# Fitting a nanobody to the helices of a NIPSNAP protein

A surface that mixes exposed glutamates with leucine, isoleucine and proline poses a chemical problem: a binder has to cover the nonpolar groups without leaving charges stranded away from water. The target here, a NIPSNAP domain-containing protein from an unclassified Streptomyces, presented such a surface, built mostly from helices. All structures and binding outcomes below were computed, and none was tested by experiment.

Target sequence: MITCHLRYEIDPRQVSAFEEYVTGWIPIVNRLGGTHHGCFLPSEGANDIAYALFSFPSLAAYESYREAIRRDAEARGLWQLSEQTGCIRRFDRTFLRPVTGVTGARATA

Starting nanobody (VHH): QVQLQESGGGLVQAGGSLRLSCTYSGQIFRFSRMGWFRQAPGKERETVATIWSLAGVAQYADAVKGRFTISRDNAKDTVYLEMNSLKPEDTAVYYCASLRIVDYYWSVYNWGQGTQVTVSS

Folding the sequences together gives this model.
Amino acid sequence: MITCHLRYEIDPRQVSAFEEYVTGWIPIVNRLGGTHHGCFLPSEGANDIAYALFSFPSLAAYESYREAIRRDAEARGLWQLSEQTGCIRRFDRTFLRPVTGVTGARATA
Amino acid sequence: QVQLQESGGGLVQAGGSLRLSCTYSGQIFRFSRMGWFRQAPGKERETVATIWSLAGVAQYADAVKGRFTISRDNAKDTVYLEMNSLKPEDTAVYYCASLRIVDYYWSVYNWGQGTQVTVSS
Repeated sequence: MITCHLRYEIDPRQVSAFEEYVTGWIPIVNRLGGTHHGCFLPSEGANDIAYALFSFPSLAAYESYREAIRRDAEARGLWQLSEQTGCIRRFDRTFLRPVTGVTGARATA
Repeated sequence: QVQLQESGGGLVQAGGSLRLSCTYSGQIFRFSRMGWFRQAPGKERETVATIWSLAGVAQYADAVKGRFTISRDNAKDTVYLEMNSLKPEDTAVYYCASLRIVDYYWSVYNWGQGTQVTVSS
């Protein structure tokens, strides 16, 4: 299991466009073999930093996902939206090993 | 609430053209896409074309690529479907819809009432 952490530097005048962009990735990640963990917009503090998190079973699965999105019509639409609006100024992608077997899991309760 | 009203359906001969219009009123969620769907007798409702709310980027079902064009006019709160080179298999009730993401998947938020398109041979 590998988790992709995306940190976005966005144009604070384009938060609505960025919100459309980042939420549109949720169904794409999920149908192409990933698990999306959520998107987080600026609230208090810096007005131009946002985050997204998603996981894949392996780096090989992530590479297959990357190849698939190059030909995906939904992904192309989101890329065009970001280009037309300029909502993303810069981003960083970091790959992390998630902690599993969490003792705080609501055993369910 | 969002209300959708289709118009422009009718009877047309194969090879002909129609332009469908969908006027919307009320508050559109800014994350929604607009789309045209169709349902032929005895078949499931299927996606025809969708268009993004901000960028205006369009996507089409394979069966209609190159023949149909979706567009929007934000000044008139209207989405269009230009249908050219119509075939008898395009006969269906056509629905305008607004879409949004619910629980990690695209879902229709509102449907229009539908407009009949009939293509005779």

Residues are numbered sequentially along each chain, without an antibody numbering scheme. In the starting model, the binder's CDR1 loop formed salt bridges with target E19 and E74, CDR2 lay across target E20, L78 and L81, and CDR3 reached the stretch from target T23 to H36. Each design was made from, and compared with, the best one so far, called the working design.

## CDR2 and the aromatic contacts

The first design combined L54V and V57I in CDR2. Binder L54 had rested on target A17 and E20, and V57 on target G77 and Q80. Set against the target, the variant showed a predicted gain in affinity and became the working design. V54 added target S16 and a backbone hydrogen bond to E20, while I57 lay against Q80 and L81. Shortening one side chain and lengthening the other may have seated the loop better.

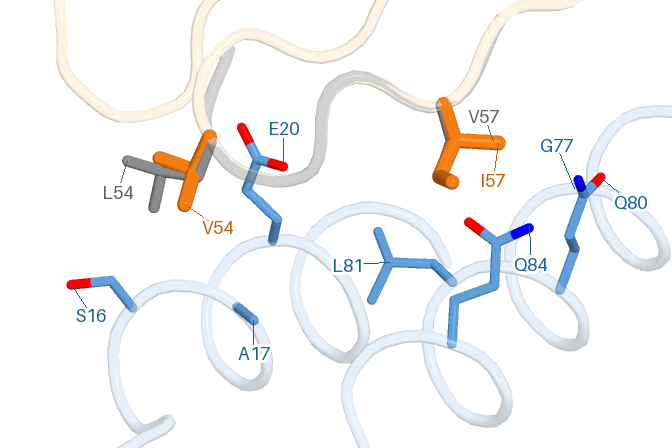
L54V and V57I beside target S16, A17, E20, G77, Q80 and L81, with old side chains gray, new ones orange and target residues blue. Dashes in these pictures mark polar contacts in a single prediction; the discussion ignores those that don't recur across predictions.

Next came A55W and Y104S. Binder A55 touched target L81 and hydrogen-bonded to E20 through its backbone, while Y104 lay on target I26, N30 and H36. With this pair, the binder was predicted to bind far less avidly, and no reliable complex emerged. Tryptophan may have crowded CDR2, or serine may have left the tyrosine's patch uncovered.

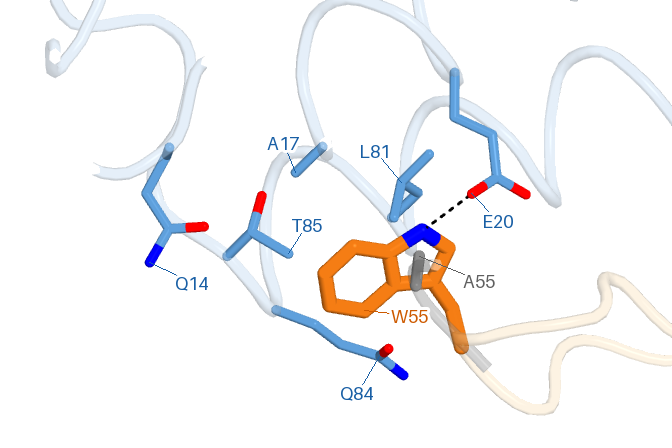
A55W near target A17, E20, L81 and Q84.

R33I and Y104R replaced the binder's salt-bridge partner for target E74 and the same tyrosine. It seemed from the model that they left affinity far lower. The binder had no dependable placement, perhaps because isoleucine cannot pair with a carboxylate and arginine is a poor substitute for a packed ring.

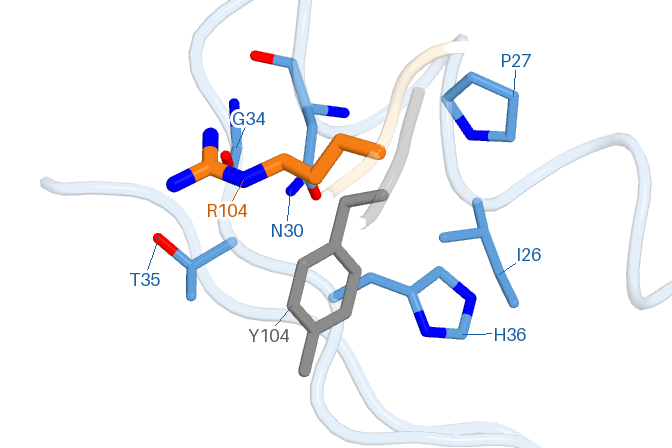
Y104R near target I26, P27, N30 and H36.

Y104H and W106F altered two CDR3 rings, that tyrosine and a tryptophan resting on target P27. The modelled binder held the target much less firmly, and its position was uncertain. Both new rings were smaller, so aromatic character alone was apparently insufficient.

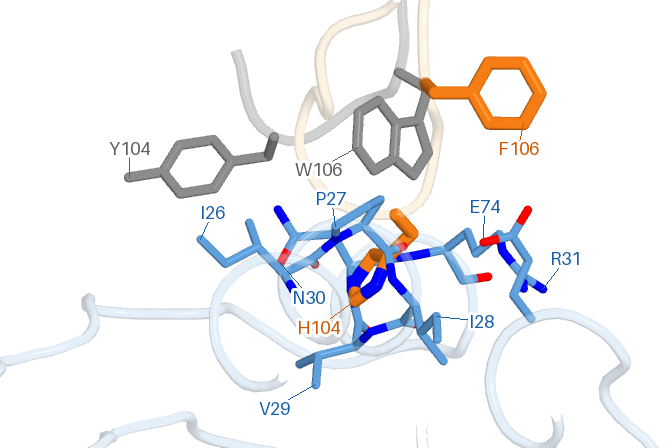
Y104H and W106F near target I26, P27, N30 and E74.

F31Y and I101P changed binder residues that touched target E19 and E20, and T23 and P27, respectively. Compared with the working design, the pair was predicted to reduce affinity sharply. No trustworthy arrangement was found. Proline restricts the backbone and could have distorted CDR3, although the added hydroxyl might also have fitted poorly.

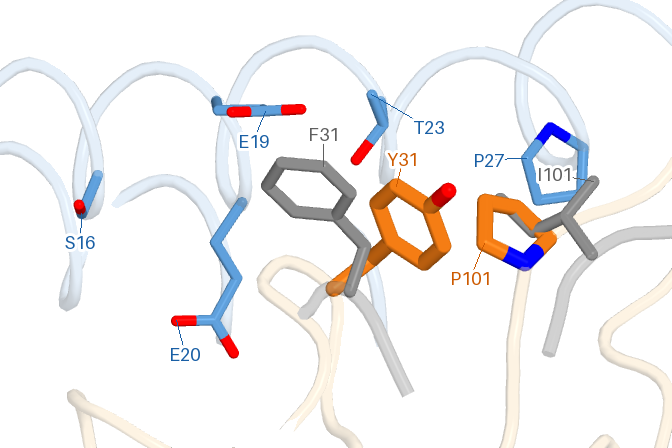
F31Y and I101P near target E19, E20, T23 and P27.

## Around target E20 and P27

W52Y and S53A returned to CDR2, where binder W52 covered target E20, G24 and L78, and S53 bonded to E20 through its backbone. In this variant, the computed bond with the target was stronger, and both replacements were kept. Y52 exchanged G24 for L81, possibly suiting the two leucines better. A53 retained the hydrogen bond, which needed no side-chain hydroxyl.

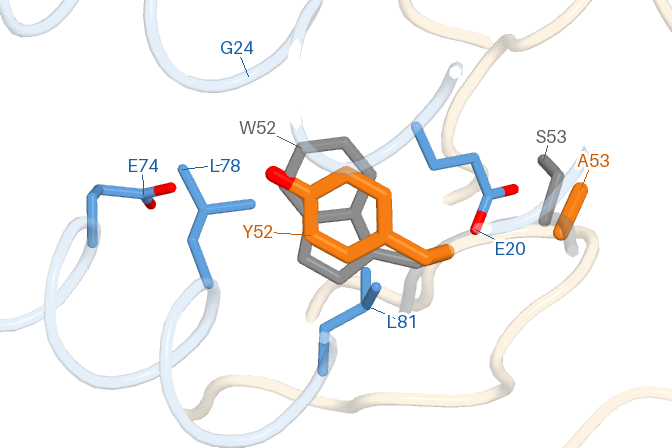
W52Y and S53A near target E20, G24, L78 and L81.

V54G removed the binder side chain lying on target S16, A17 and E20, while Y104H again altered the ring on I26, N30 and H36. The variant showed a predicted loss in affinity. The binder sat differently, with H104 against target S43 and G54 keeping only its backbone bond to E20. Lost packing at either position could have allowed the shift.

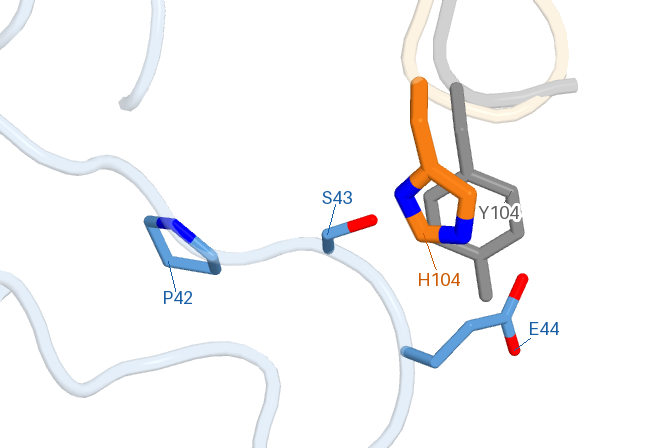
Y104H near target P42, S43 and E44.

Y52I and Y105K replaced the binder tyrosines touching target E20, L78 and L81, and target R31, respectively. With these, the binder was expected to bind far less avidly, and it could not be placed with confidence. Isoleucine may have lacked the ring's reach, and lysine may have been repelled by the target arginine.

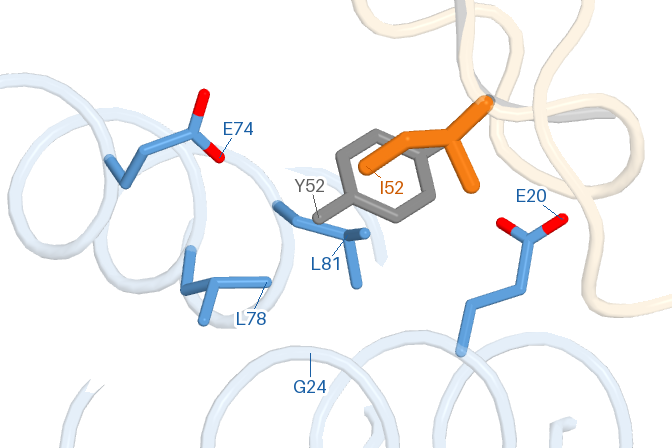
Y52I near target E20, L78 and L81.

The following design paired A53I with I101V. Binder A53 supplied a backbone bond to target E20, and I101 lay on target T23, I26 and P27. The pair appeared to leave predicted affinity far higher, and it entered the working design. Both positions kept the same partners, so the contacts did not explain the gain or show which replacement mattered.

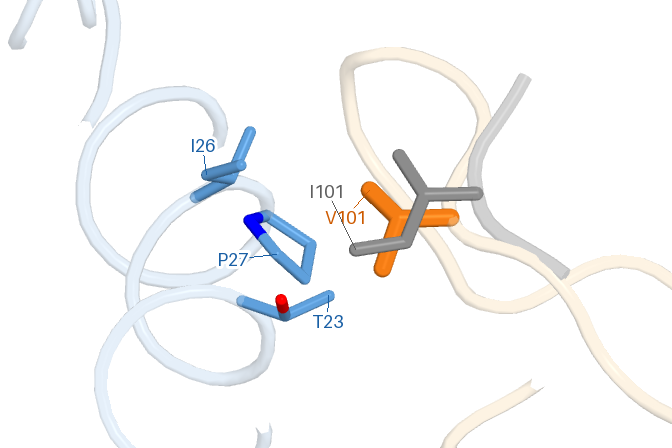
I101V beside target T23, I26 and P27.

## The CDR1 edge and the ring-bearing positions

S32D and Y104W changed a binder serine that only grazed target E20 and the tyrosine, which now rested on target N30 and R31. In the model, this binder held the target much less firmly and found no convincing position. Aspartate beside a glutamate invites repulsion, and tryptophan may have been too bulky.

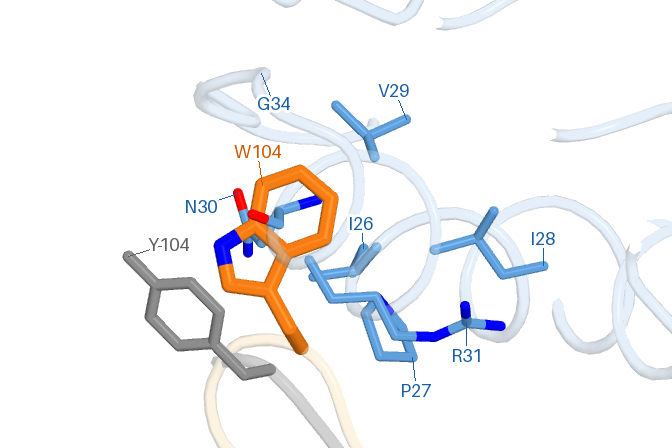
Y104W near target I26, P27, N30 and R31.

Y52F and I57F acted on the binder residues flanking target L81, with Y52 also touching E20 and L78, and I57 touching G77 and Q80. Relative to the working design, they were predicted to cut affinity steeply. With no reliable structure, the cause could have been the missing hydroxyl at 52 or a ring crowding the helix at 57.

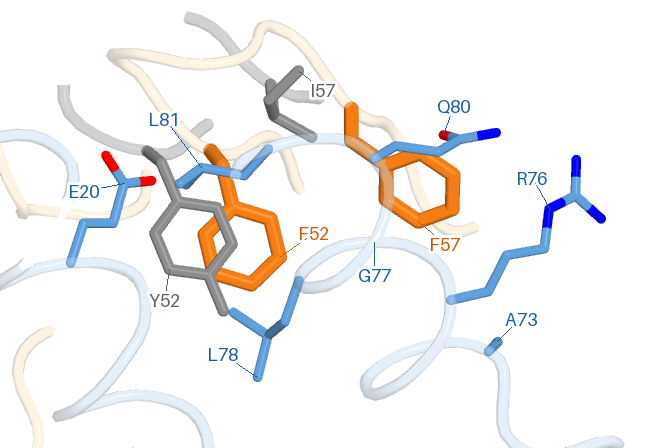
Y52F and I57F near target E20, G77, L78, Q80 and L81.

S32T and W106T replaced two lightly engaged binder residues: S32 brushed target E20, and W106 brushed T23, G24, P27 and E74. In this variant, the predicted bond was far weaker. T32 packed against E20, but T106 only skimmed P27, and binder I57 lost target G77. The broad tryptophan may have mattered more than its light contacts suggested.

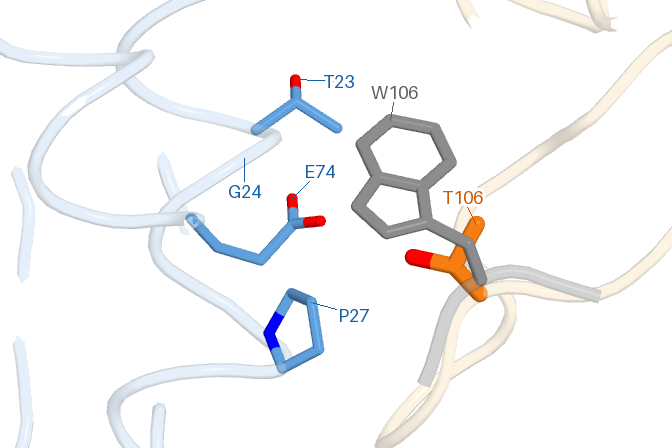
W106T near target T23, G24, P27 and E74.

Y105I was made alone, at a binder position that by then just reached target P27. The variant gave a computed gain in affinity and was carried forward. I105 remained marginal, but its neighbour Y104 regained target I26 and H36. The benefit was therefore probably indirect, through the way CDR3 settled.

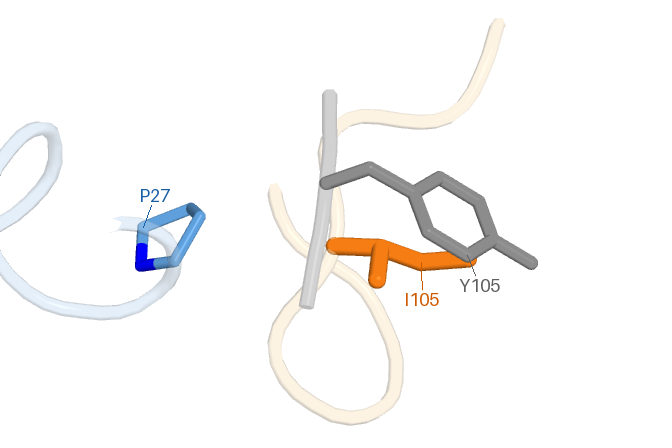
Y105I beside target P27.

S32N and Y104F followed. Binder S32 lightly touched target E20 and T23, and Y104 covered I26, N30 and H36. With both, the binder was predicted to bind about as avidly as before, so the working design stayed. N32 packed on E20 and hydrogen-bonded to T23, while F104 kept all the tyrosine's partners. The ring seemed more important than its hydroxyl, though the two replacements could have offset each other.

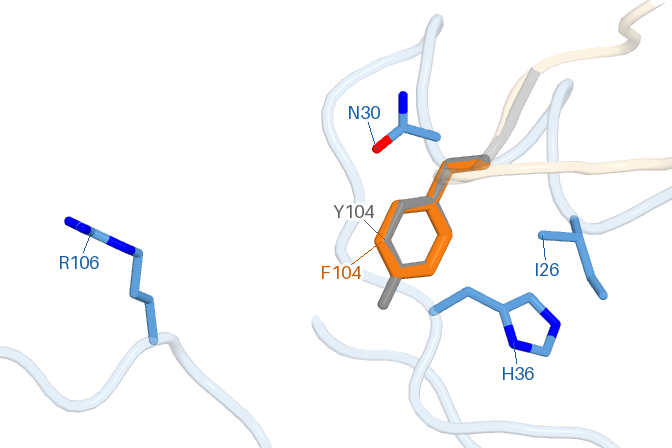
Y104F near target I26, N30 and H36.

## The salt bridges and the CDR2 turn

R30E and R33Y replaced the binder arginines paired with target E19 and E74. The calculation suggested that they left affinity far lower, and it yielded no credible complex. Neither new residue could form those salt bridges, and E30 would probably have repelled target E19.

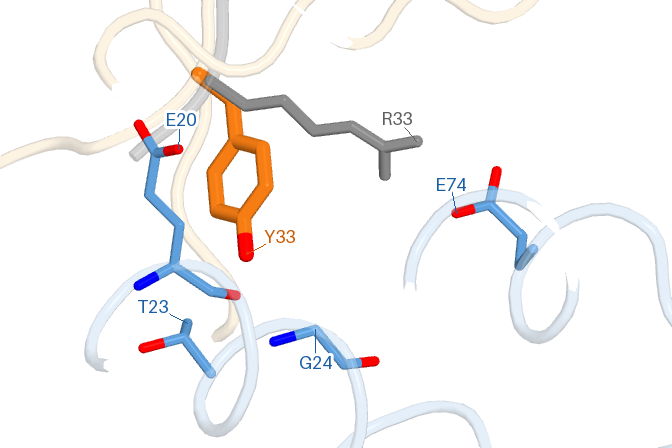
R33Y near target E20, T23, G24 and E74.

V54T put a hydroxyl in place of a methyl group on the binder valine touching target S16, A17 and E20. The modelled binder held the target less firmly. T54 gained a hydrogen bond to E20 but stopped packing against it, and binder Q59 traded its bond to the backbone of target A73 for contact with E74. The new bond apparently did not repay these losses and the cost of taking a hydroxyl out of water.

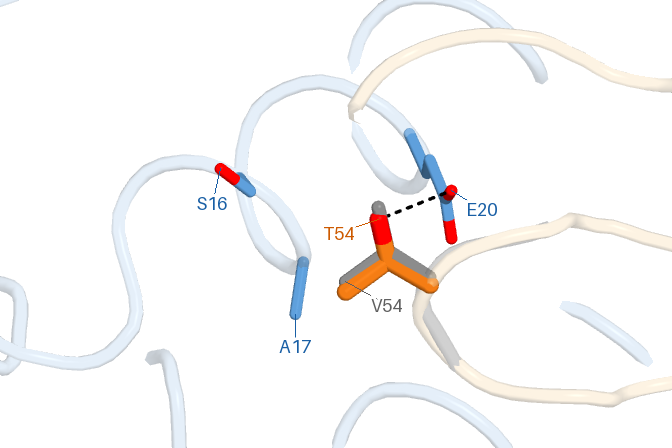
V54T beside target S16, A17 and E20.

A55M lengthened the binder alanine that touched target L81 and bonded to E20 through its backbone. Compared with the working design, it was predicted to reduce affinity greatly, and the binder's placement became unreliable. As a lone replacement, it suggested that this position had little spare room, consistent with the design containing A55W.

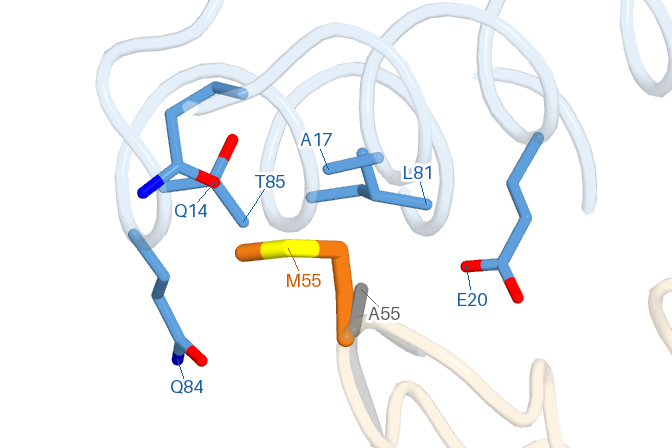
A55M near target A17, E20, L81 and Q84.

Y52D and I57L changed the binder ring on target E20, L78 and L81 and the isoleucine on G77, Q80 and L81. In this variant, the computed bond was far weaker, with no dependable structure. Aspartate would have brought a negative charge near E20 while uncovering the leucines, although the altered branching at 57 may also have contributed.

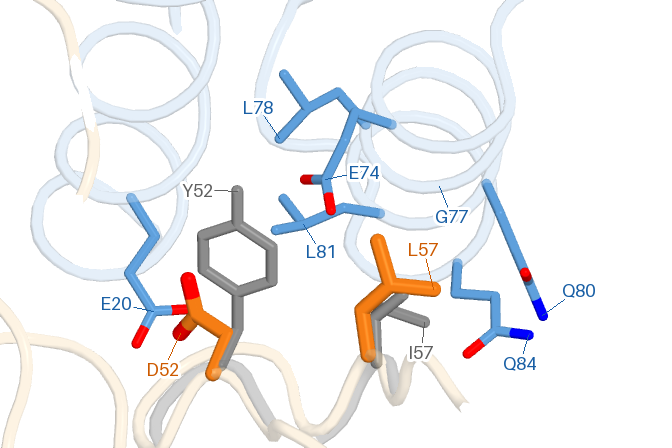
Y52D and I57L near target E20, G77, L78, Q80 and L81.

## The interface as a whole

The best design carried W52Y, S53I, L54V, V57I, I101V and Y105I. Its interface was modelled with confidence, and its predicted binding was far better than that of the starting nanobody.

Final sequence: QVQLQESGGGLVQAGGSLRLSCTYSGQIFRFSRMGWFRQAPGKERETVATIYIVAGIAQYADAVKGRFTISRDNAKDTVYLEMNSLKPEDTAVYYCASLRVVDYIWSVYNWGQGTQVTVSS

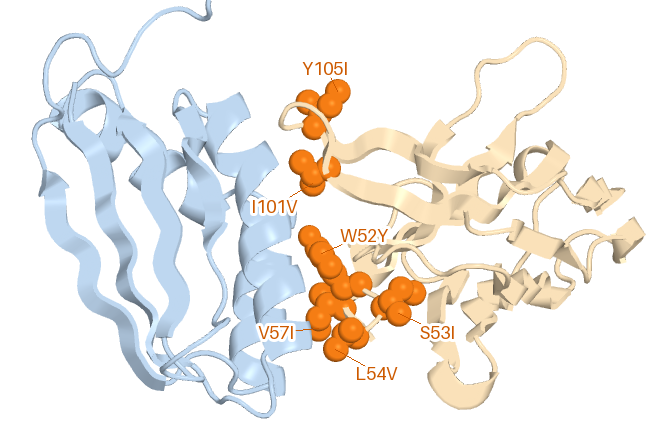
The final complex, with the target pale blue, the binder pale orange and side chains that differ from the start as orange spheres.

The predictions favored a CDR2 that met target E20 with backbone hydrogen bonds from binder positions 53 to 55 and carried modest nonpolar side chains: isoleucine at 53, valine at 54 and alanine at 55. Binder Y52 and I57 covered the helix bearing target L78 and L81, with Q59 bonded to the backbone of A73. Arginines at binder 30 and 33 answered target E19 and E74.

In CDR3, the favored arrangement placed valine at 101 over target T23, I26 and P27, tyrosine or possibly phenylalanine at 104 against I26, N30 and H36, isoleucine at 105, and tryptophan at 106 on P27.

The clearest things to avoid, each tested alone, were a long side chain at 55 and threonine at 54. Paired replacements also argued, less directly, against acidic residues near the target's glutamates, removal of the arginines, proline at 101, and large changes in size or polarity at 104 and 106.